Client: A lone tyrosine stands among lysines and leucines at this site on an Escherichia AraC family transcriptional regulator. How does our minibinder meet it?

Target: MTKTQAKLLIYKANKFMQKLDGIDSFSITLLYDNSSLMRKEFHQTHNIDCLNDRLFLPHPVNINLLISQIVTLSGTAECFRCWLIYEGKVKIVINGNNFTSFAQSIFREQGTYDLTLFFDITRRVIVVCDNEYDIDIYTTTY

Starting binder: MRSFEEEFVDYLDENPPSGDYDEDEFIAFAYDRLEKYQKGGKRASREEVERAALDVLQALREVDQ

In silico complex, binder last:
């Protein structure tokens, strides 16, 4: 990754995060490759077909129900700490005060319900896949 | 098949601004142009990539006078 690519990606991540609600603070770390230790945990969720915790929600999605399921599966409180990987190369750690507002805003700014969130306190990862006719929600412990 | 963003950044790396320039302004201008072209649904064509990159370089020159 070139210096221009790295700086632009960090700039984009900052702009994305500045549009979100319910956040107290965030930090951005550039990942040099996708096989880092944190990517190993993300790769484990790629084997979701081996997991027992799958849910399906039909479109059009009830966003409040979707967020309620994420809260239940992750064990997160309204005051929360989680992280995500932005565009495959940037880790963003997020501390917030209103998970519902955060989740609503992230779906709004993305325009889709695709989302992967890591909750280190409960050691849970939640994967939301936005498909043509439904939404798949997967969870696993890491 | 490379994305508009990949071609755009490569062009800027191969054709950097001349002289002294503010890198933070350069990145901000690059972001603004990338957002404009991507939200417009533009596909990666050489002409569109070159136009976007030249727009960044022109904006940077105008700020630096």
């Amino acid at each position: 990754m070139t210096k221009t690519q790295a700086k632009l990606l960090i700039y984009k991540a900052n702009k994305f995060m500045q549009k979100l609600d319910g956040i107290d603070s965030f930090s951005i770390t550039l990942l040099y490759d996708n096989s880092s230790l944190m990517r190993k945990e993300f790769h484990q969720t790629h084997n979701i077909d081996c997991l027992n915790d799958r849910l399906f929600l039909p479109h059009p999605v009830n966003i409040n129900l979707l967020i309620s399921q994420i809260v239940t599966l992750s064990g997160t409180a309204e005051c929360f700490r989680c992280w995500l990987i932005y565009e495959g190369k940037v880790k963003i750690v997020i501390n917030g005060n209103n998970f519902t507002s955060f989740a609503q805003s992230i779906f709004r700014e993305q325009g889709t319900y695709d989302l992967t969130l890591f909750f280190d306190i409960t050691r849970r990862v939640i994967v939301v896949c936005d498909n043509e006719y439904d939404i798949d929600i997967y969870t696993t412990t890491y | 098949m490379r994305s508009f963003e990949e071609e755009f950044v490569d062009y800027l790396d191969e054709n950097p601004p001349s002289g002294d320039y503010d890198e933070d302004e350069f990145i901000a201008f690059a972001y603004d142009r990338l957002e404009k072209y991507q939200k417009g649904g533009k596909r990666a064509s050489r002409e569109e990539v070159e136009r976007a990159a030249l727009d960044v370089l022109q904006a940077l020159r105008e700020v630096d006078q």

Consultant: Every structure and outcome here is computed, not measured. The binder's second helix sets Ile27, Ala28 and Tyr31 against that tyrosine, Tyr11, while its first helix reaches target Thr2, Thr4, Gln5 and Lys12.

Client: For the opening round, what about glutamine in place of the binder's Glu5 and glycine in place of Val9?

Consultant: Predicted binding is greatly reduced, with no reliable pose. These first-helix replacements remove a salt bridge to target Lys12 and valine's packing against target Thr4 and Gln5. Either loss could matter.

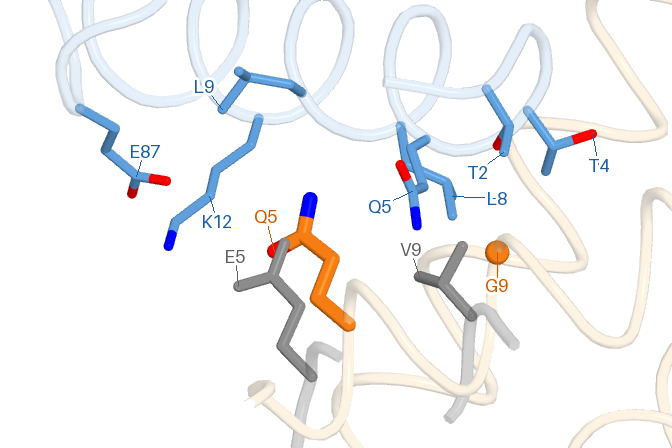
Glutamine 5 and glycine 9 near target Thr4, Gln5, Lys12 and Glu87, with old side chains gray, new ones orange and target residues blue. Throughout, dashed lines are the polar contacts of just the one model drawn; the text goes by what most predictions agree on, which may be fewer bonds.

Client: Glutamine in place of Glu5, with aspartate in place of Glu23?

Consultant: This is predicted to bind far worse, and its placement is uncertain. Glu23, on the second helix, forms a salt bridge with target Lys7, so both replacements disturb charge pairs.

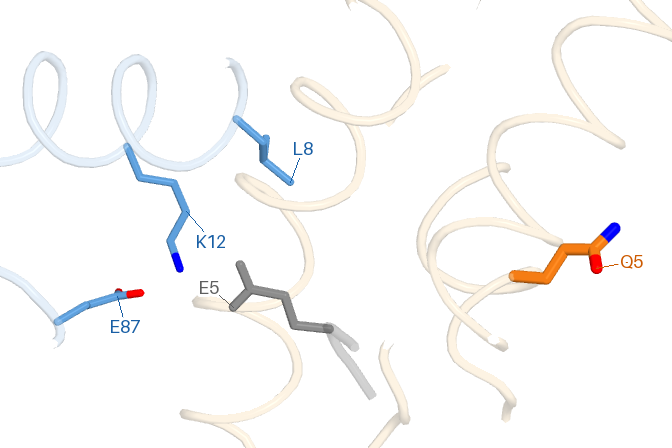
Glutamine 5, overlaid on the earlier pose, near target Leu8, Lys12 and Glu87.

Client: Methionine in place of Glu5, and arginine in place of Asp55?

Consultant: Predicted binding falls sharply, leaving no dependable pose. Methionine cannot pair with target Lys12. Asp55, on the third helix, has no lasting target contact, but arginine adds positive charge that a lysine-rich site may disfavor.

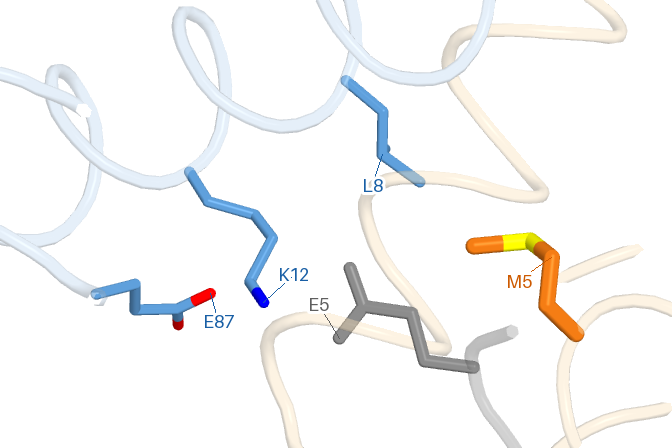
Methionine 5, overlaid on the earlier pose, near target Leu8, Lys12 and Glu87.

Client: Alanine in place of Asp10, and glutamate in place of Leu57?

Consultant: Predicted binding is improved, making this the incumbent. First-helix Asp10 only grazes target Gln5, and neither new residue holds a target contact, so the contacts leave the gain unexplained.

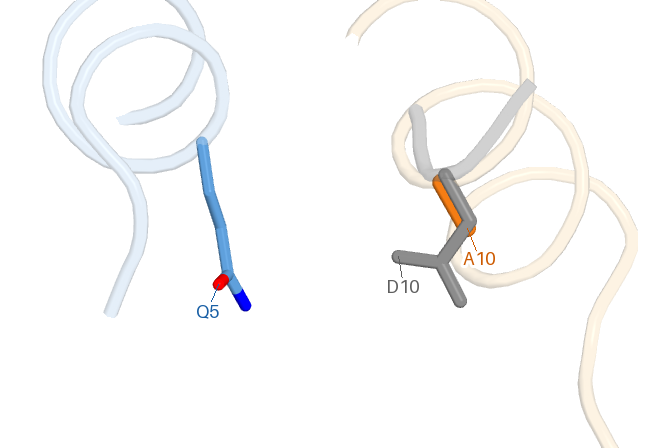
Alanine 10 near target Gln5.

Client: Building on that, glutamine in place of Glu5 and phenylalanine in place of Tyr31?

Consultant: The pair is predicted to bind worse. Phenylalanine still rests against target Tyr11, Lys12 and Lys15, and binder Leu34 gains contact with Lys12. However, position 5's salt bridge to Lys12 becomes a hydrogen bond, a possible cost.

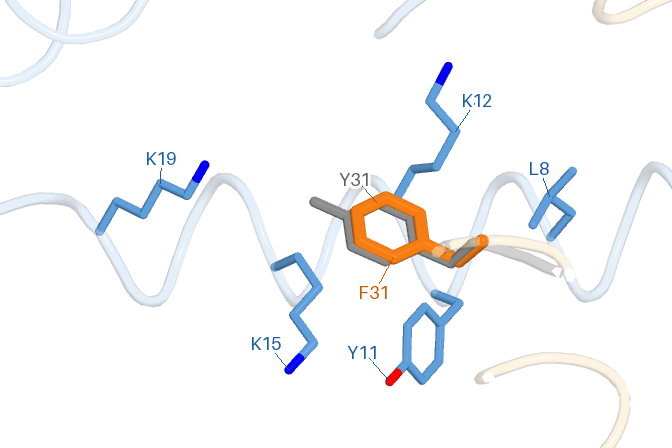
Phenylalanine 31 near target Tyr11, Lys12 and Lys15.

Client: Isoleucine in place of Phe8, and glutamine in place of Glu35?

Consultant: Predicted binding is much reduced, with no trustworthy pose. First-helix Phe8 has no persistent target contact, and second-helix Glu35 just brushes target Lys19. Perhaps the aromatic ring supports the binder's own fold.

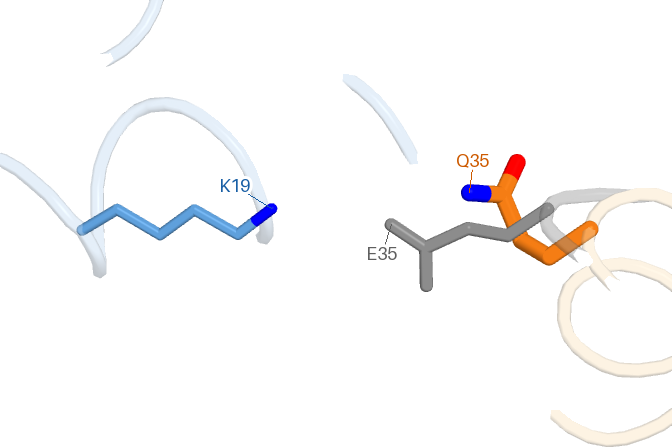
Glutamine 35 near target Lys19.

Client: Glycine in place of Glu5, and phenylalanine in place of Leu34?

Consultant: That is predicted to bind far worse. Glycine gives up the packing and salt bridge with target Lys12, while phenylalanine, on the second helix, only skims target Leu8. Binder Asp13 also stops packing against target Thr2.

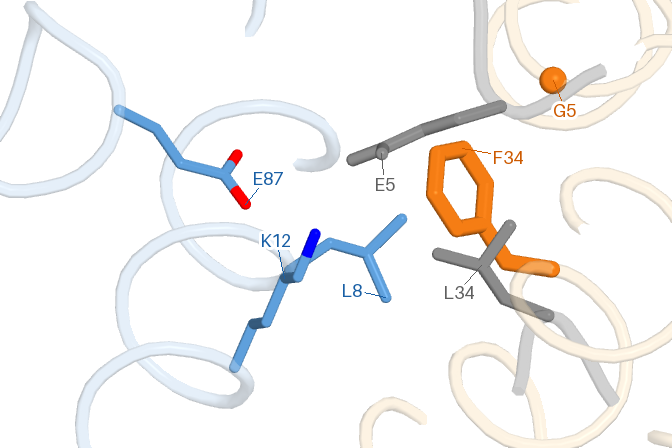
Glycine 5 and phenylalanine 34 near target Leu8, Lys12 and Glu87.

Client: Glutamine in place of Glu5 and glycine in place of Val9, now alongside Ala10 and Glu57?

Consultant: This time predicted binding is improved, and the design becomes the incumbent. Glutamine hydrogen-bonds to target Lys12 and Glu87, whereas glutamate put a like charge beside Glu87.

Glycine gives up valine's packing but may let the helix settle closer: binder Leu12 and Asp13 now pack against target Thr4, and binder Glu6 gains a backbone hydrogen bond with target Gln5. Binder Ile27 loses target Leu8. The same pair fares badly in the opening round, so its predicted benefit depends on the surrounding sequence.

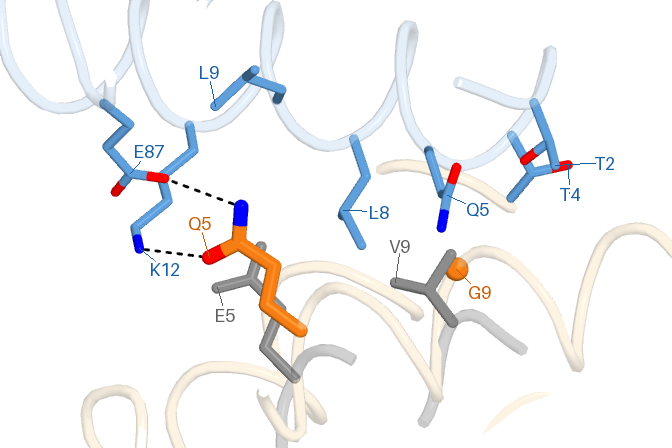
Glutamine 5 and glycine 9 near target Thr4, Gln5, Lys12 and Glu87.

Client: Glutamate in place of Ser18, and glutamine in place of Gly40?

Consultant: Predicted binding is essentially unchanged, so the incumbent stays. Both are loop positions that keep no hold on the target, although binder Phe26 loses its packing against target Thr4.

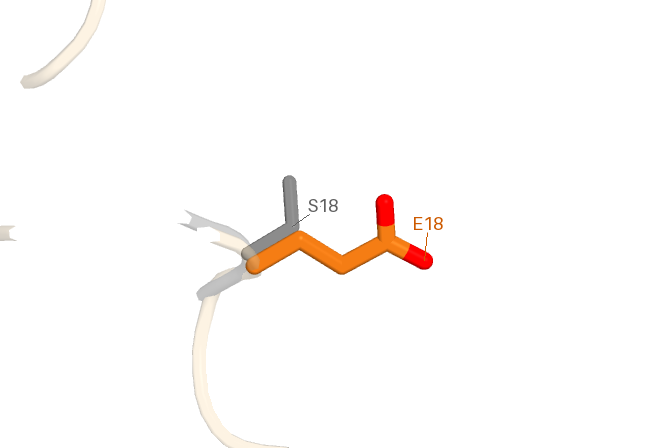
Glutamate 18, with no target residue close enough to draw.

Client: Methionine in place of the binder's Gln5, and aspartate in place of Glu23?

Consultant: These are predicted to bind worse. Methionine trades hydrogen bonds to target Lys12 and Glu87 for packing against target Leu8 and Leu9. The shorter aspartate keeps the salt bridge to target Lys7 but not the packing, and binder Leu34 loses Leu8. Either replacement could be responsible.

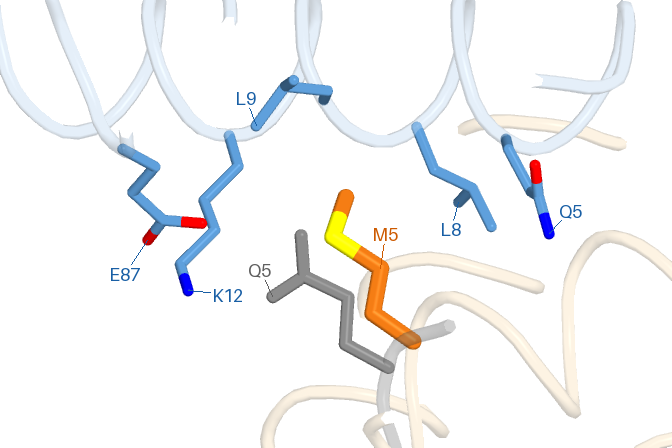
Methionine 5 near target Leu8, Leu9, Lys12 and Glu87.

Client: Leucine in place of Ala10, and tyrosine in place of Glu35?

Consultant: Predicted binding drops steeply. Leucine, like alanine, only grazes target Thr2 and Gln5. Tyrosine loses a faint contact with target Lys12, and binder Leu34 leaves target Leu8. Removing a negative charge near the lysines may contribute.

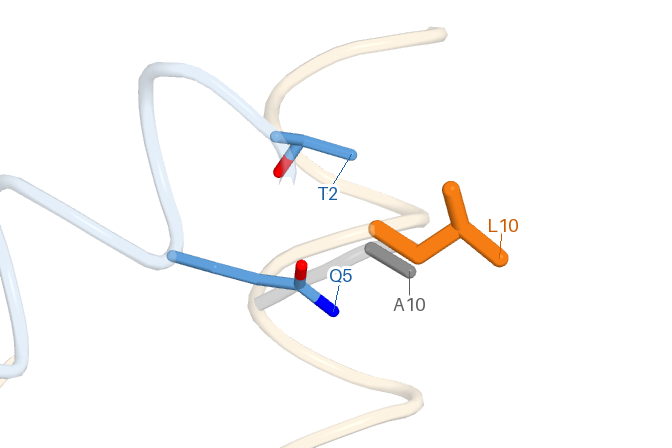
Leucine 10 near target Thr2 and Gln5.

Client: Valine in place of Phe8, and proline in place of Gly40?

Consultant: The variant is predicted to bind far worse and has no convincing pose. Phe8 merely brushes target Leu8, and Gly40 has no stable contact. A smaller side chain or a stiffer loop could unsettle the binder's fold.

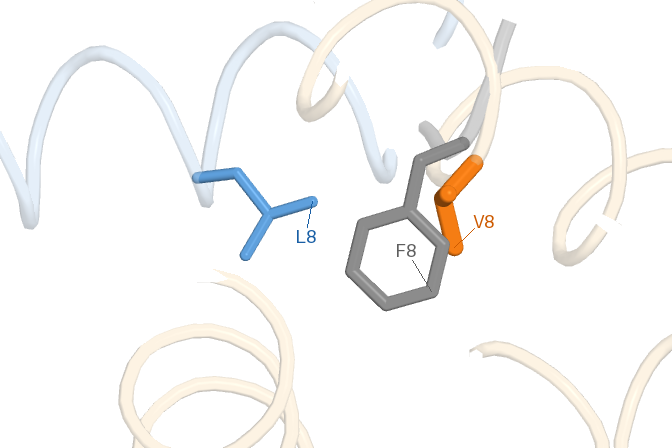
Valine 8 near target Leu8.

Client: Alanine in place of both Tyr37 and Asp55?

Consultant: Predicted binding holds about level, and the incumbent remains. Neither position, on the second and third helices, engages the target before or after.

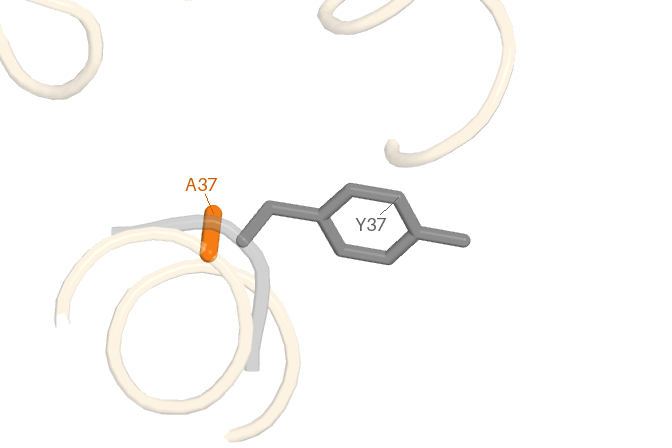
Alanine 37, with no target residue close enough to draw.

Client: Threonine in place of Ser3, and phenylalanine in place of Tyr31?

Consultant: There is no appreciable change in predicted binding, so neither is kept. Loop position 3 stays off the target, and phenylalanine preserves the packing against target Tyr11, Lys12 and Lys15. The hydroxyl appears dispensable, hinting that glutamine explains the earlier loss with Phe31.

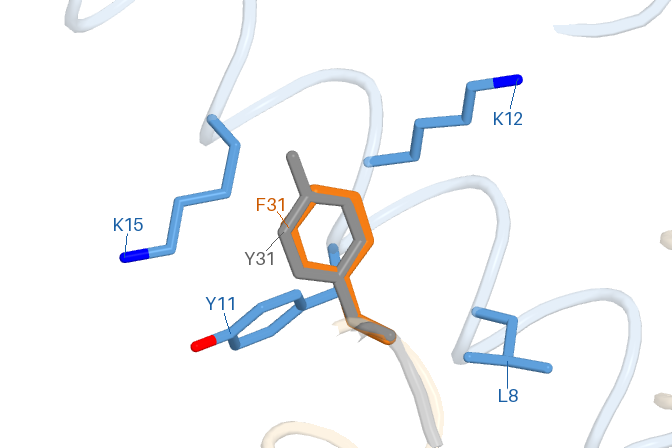
Phenylalanine 31 near target Leu8, Tyr11, Lys12 and Lys15.

Client: Leucine in place of Ala28, and serine in place of Ala30?

Consultant: Predicted binding is reduced. On the second helix, leucine meets target Tyr11 as alanine does, while serine presses closer to target Leu8 and binder Leu34 loses it. Extra bulk, or a polar group against a greasy residue, may disturb the fit.

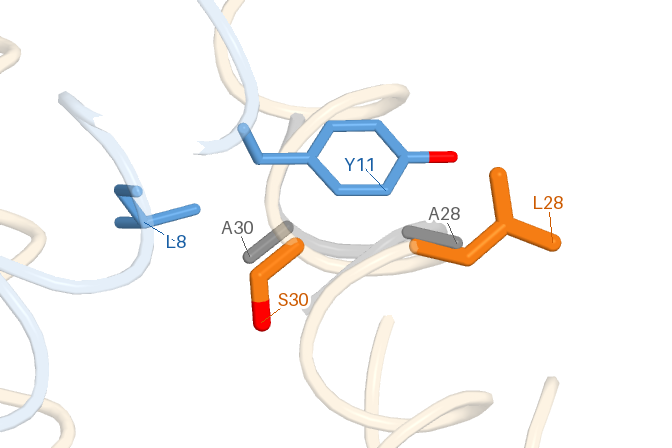
Leucine 28 and serine 30 near target Leu8 and Tyr11.

Client: Serine in place of both Leu34 and Glu47?

Consultant: This is predicted to bind worse. Serine 34 loses leucine's packing against target Leu8. Binder Gln5 now packs there, losing its hydrogen bonds to target Lys12 and Glu87, and binder Phe26 leaves target Thr4. Third-helix position 47 has no steady contact either way, making Leu34 the likelier cause.

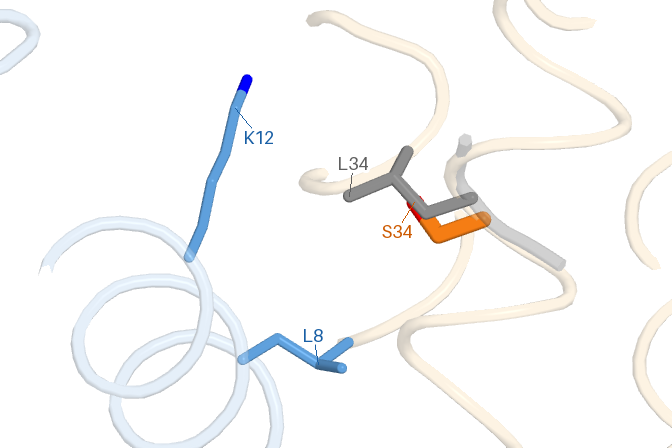
Serine 34 near target Leu8 and Lys12.

Client: Which design comes out best?

Consultant: The one carrying Gln5, Gly9, Ala10 and Glu57. It is predicted to bind better than the start, with a confidently modelled interface.

Final binder: MRSFQEEFGAYLDENPPSGDYDEDEFIAFAYDRLEKYQKGGKRASREEVERAALDVEQALREVDQ

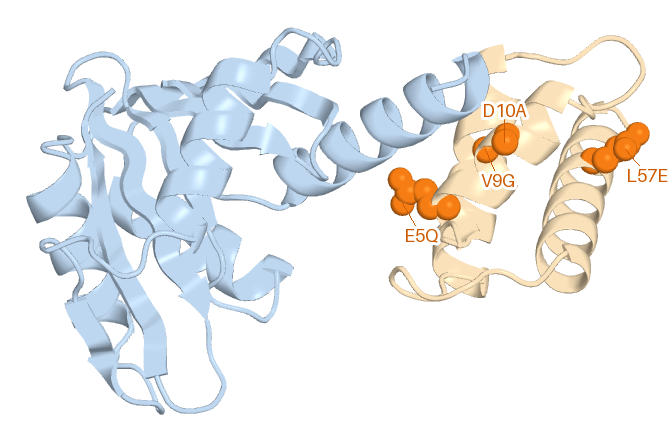
The final complex, with the target pale blue, the binder pale orange and side chains differing from the start as orange spheres.

Client: So what does this target want?

Consultant: The predictions favor hydrophobic packing edged with polar partners. Binder Ile27, a small Ala28 and an aromatic ring at 31 cover target Tyr11, while binder Leu34 covers target Leu8. Binder Leu12, Phe26 and the hydrogen-bonding Asp13 gather around target Thr4, and binder Glu23 pairs with target Lys7.

At binder position 5, they favor a polar partner for target Lys12: glutamine, which also suits target Glu87, when accompanied by Gly9, Ala10 and Glu57, and otherwise glutamate. They argue against methionine or glycine there, shrinking Phe8 or Glu23, enlarging Ala10 or Ala28, and replacing Leu34 or Glu35. Since every round pairs its replacements, those single-position warnings remain inferences.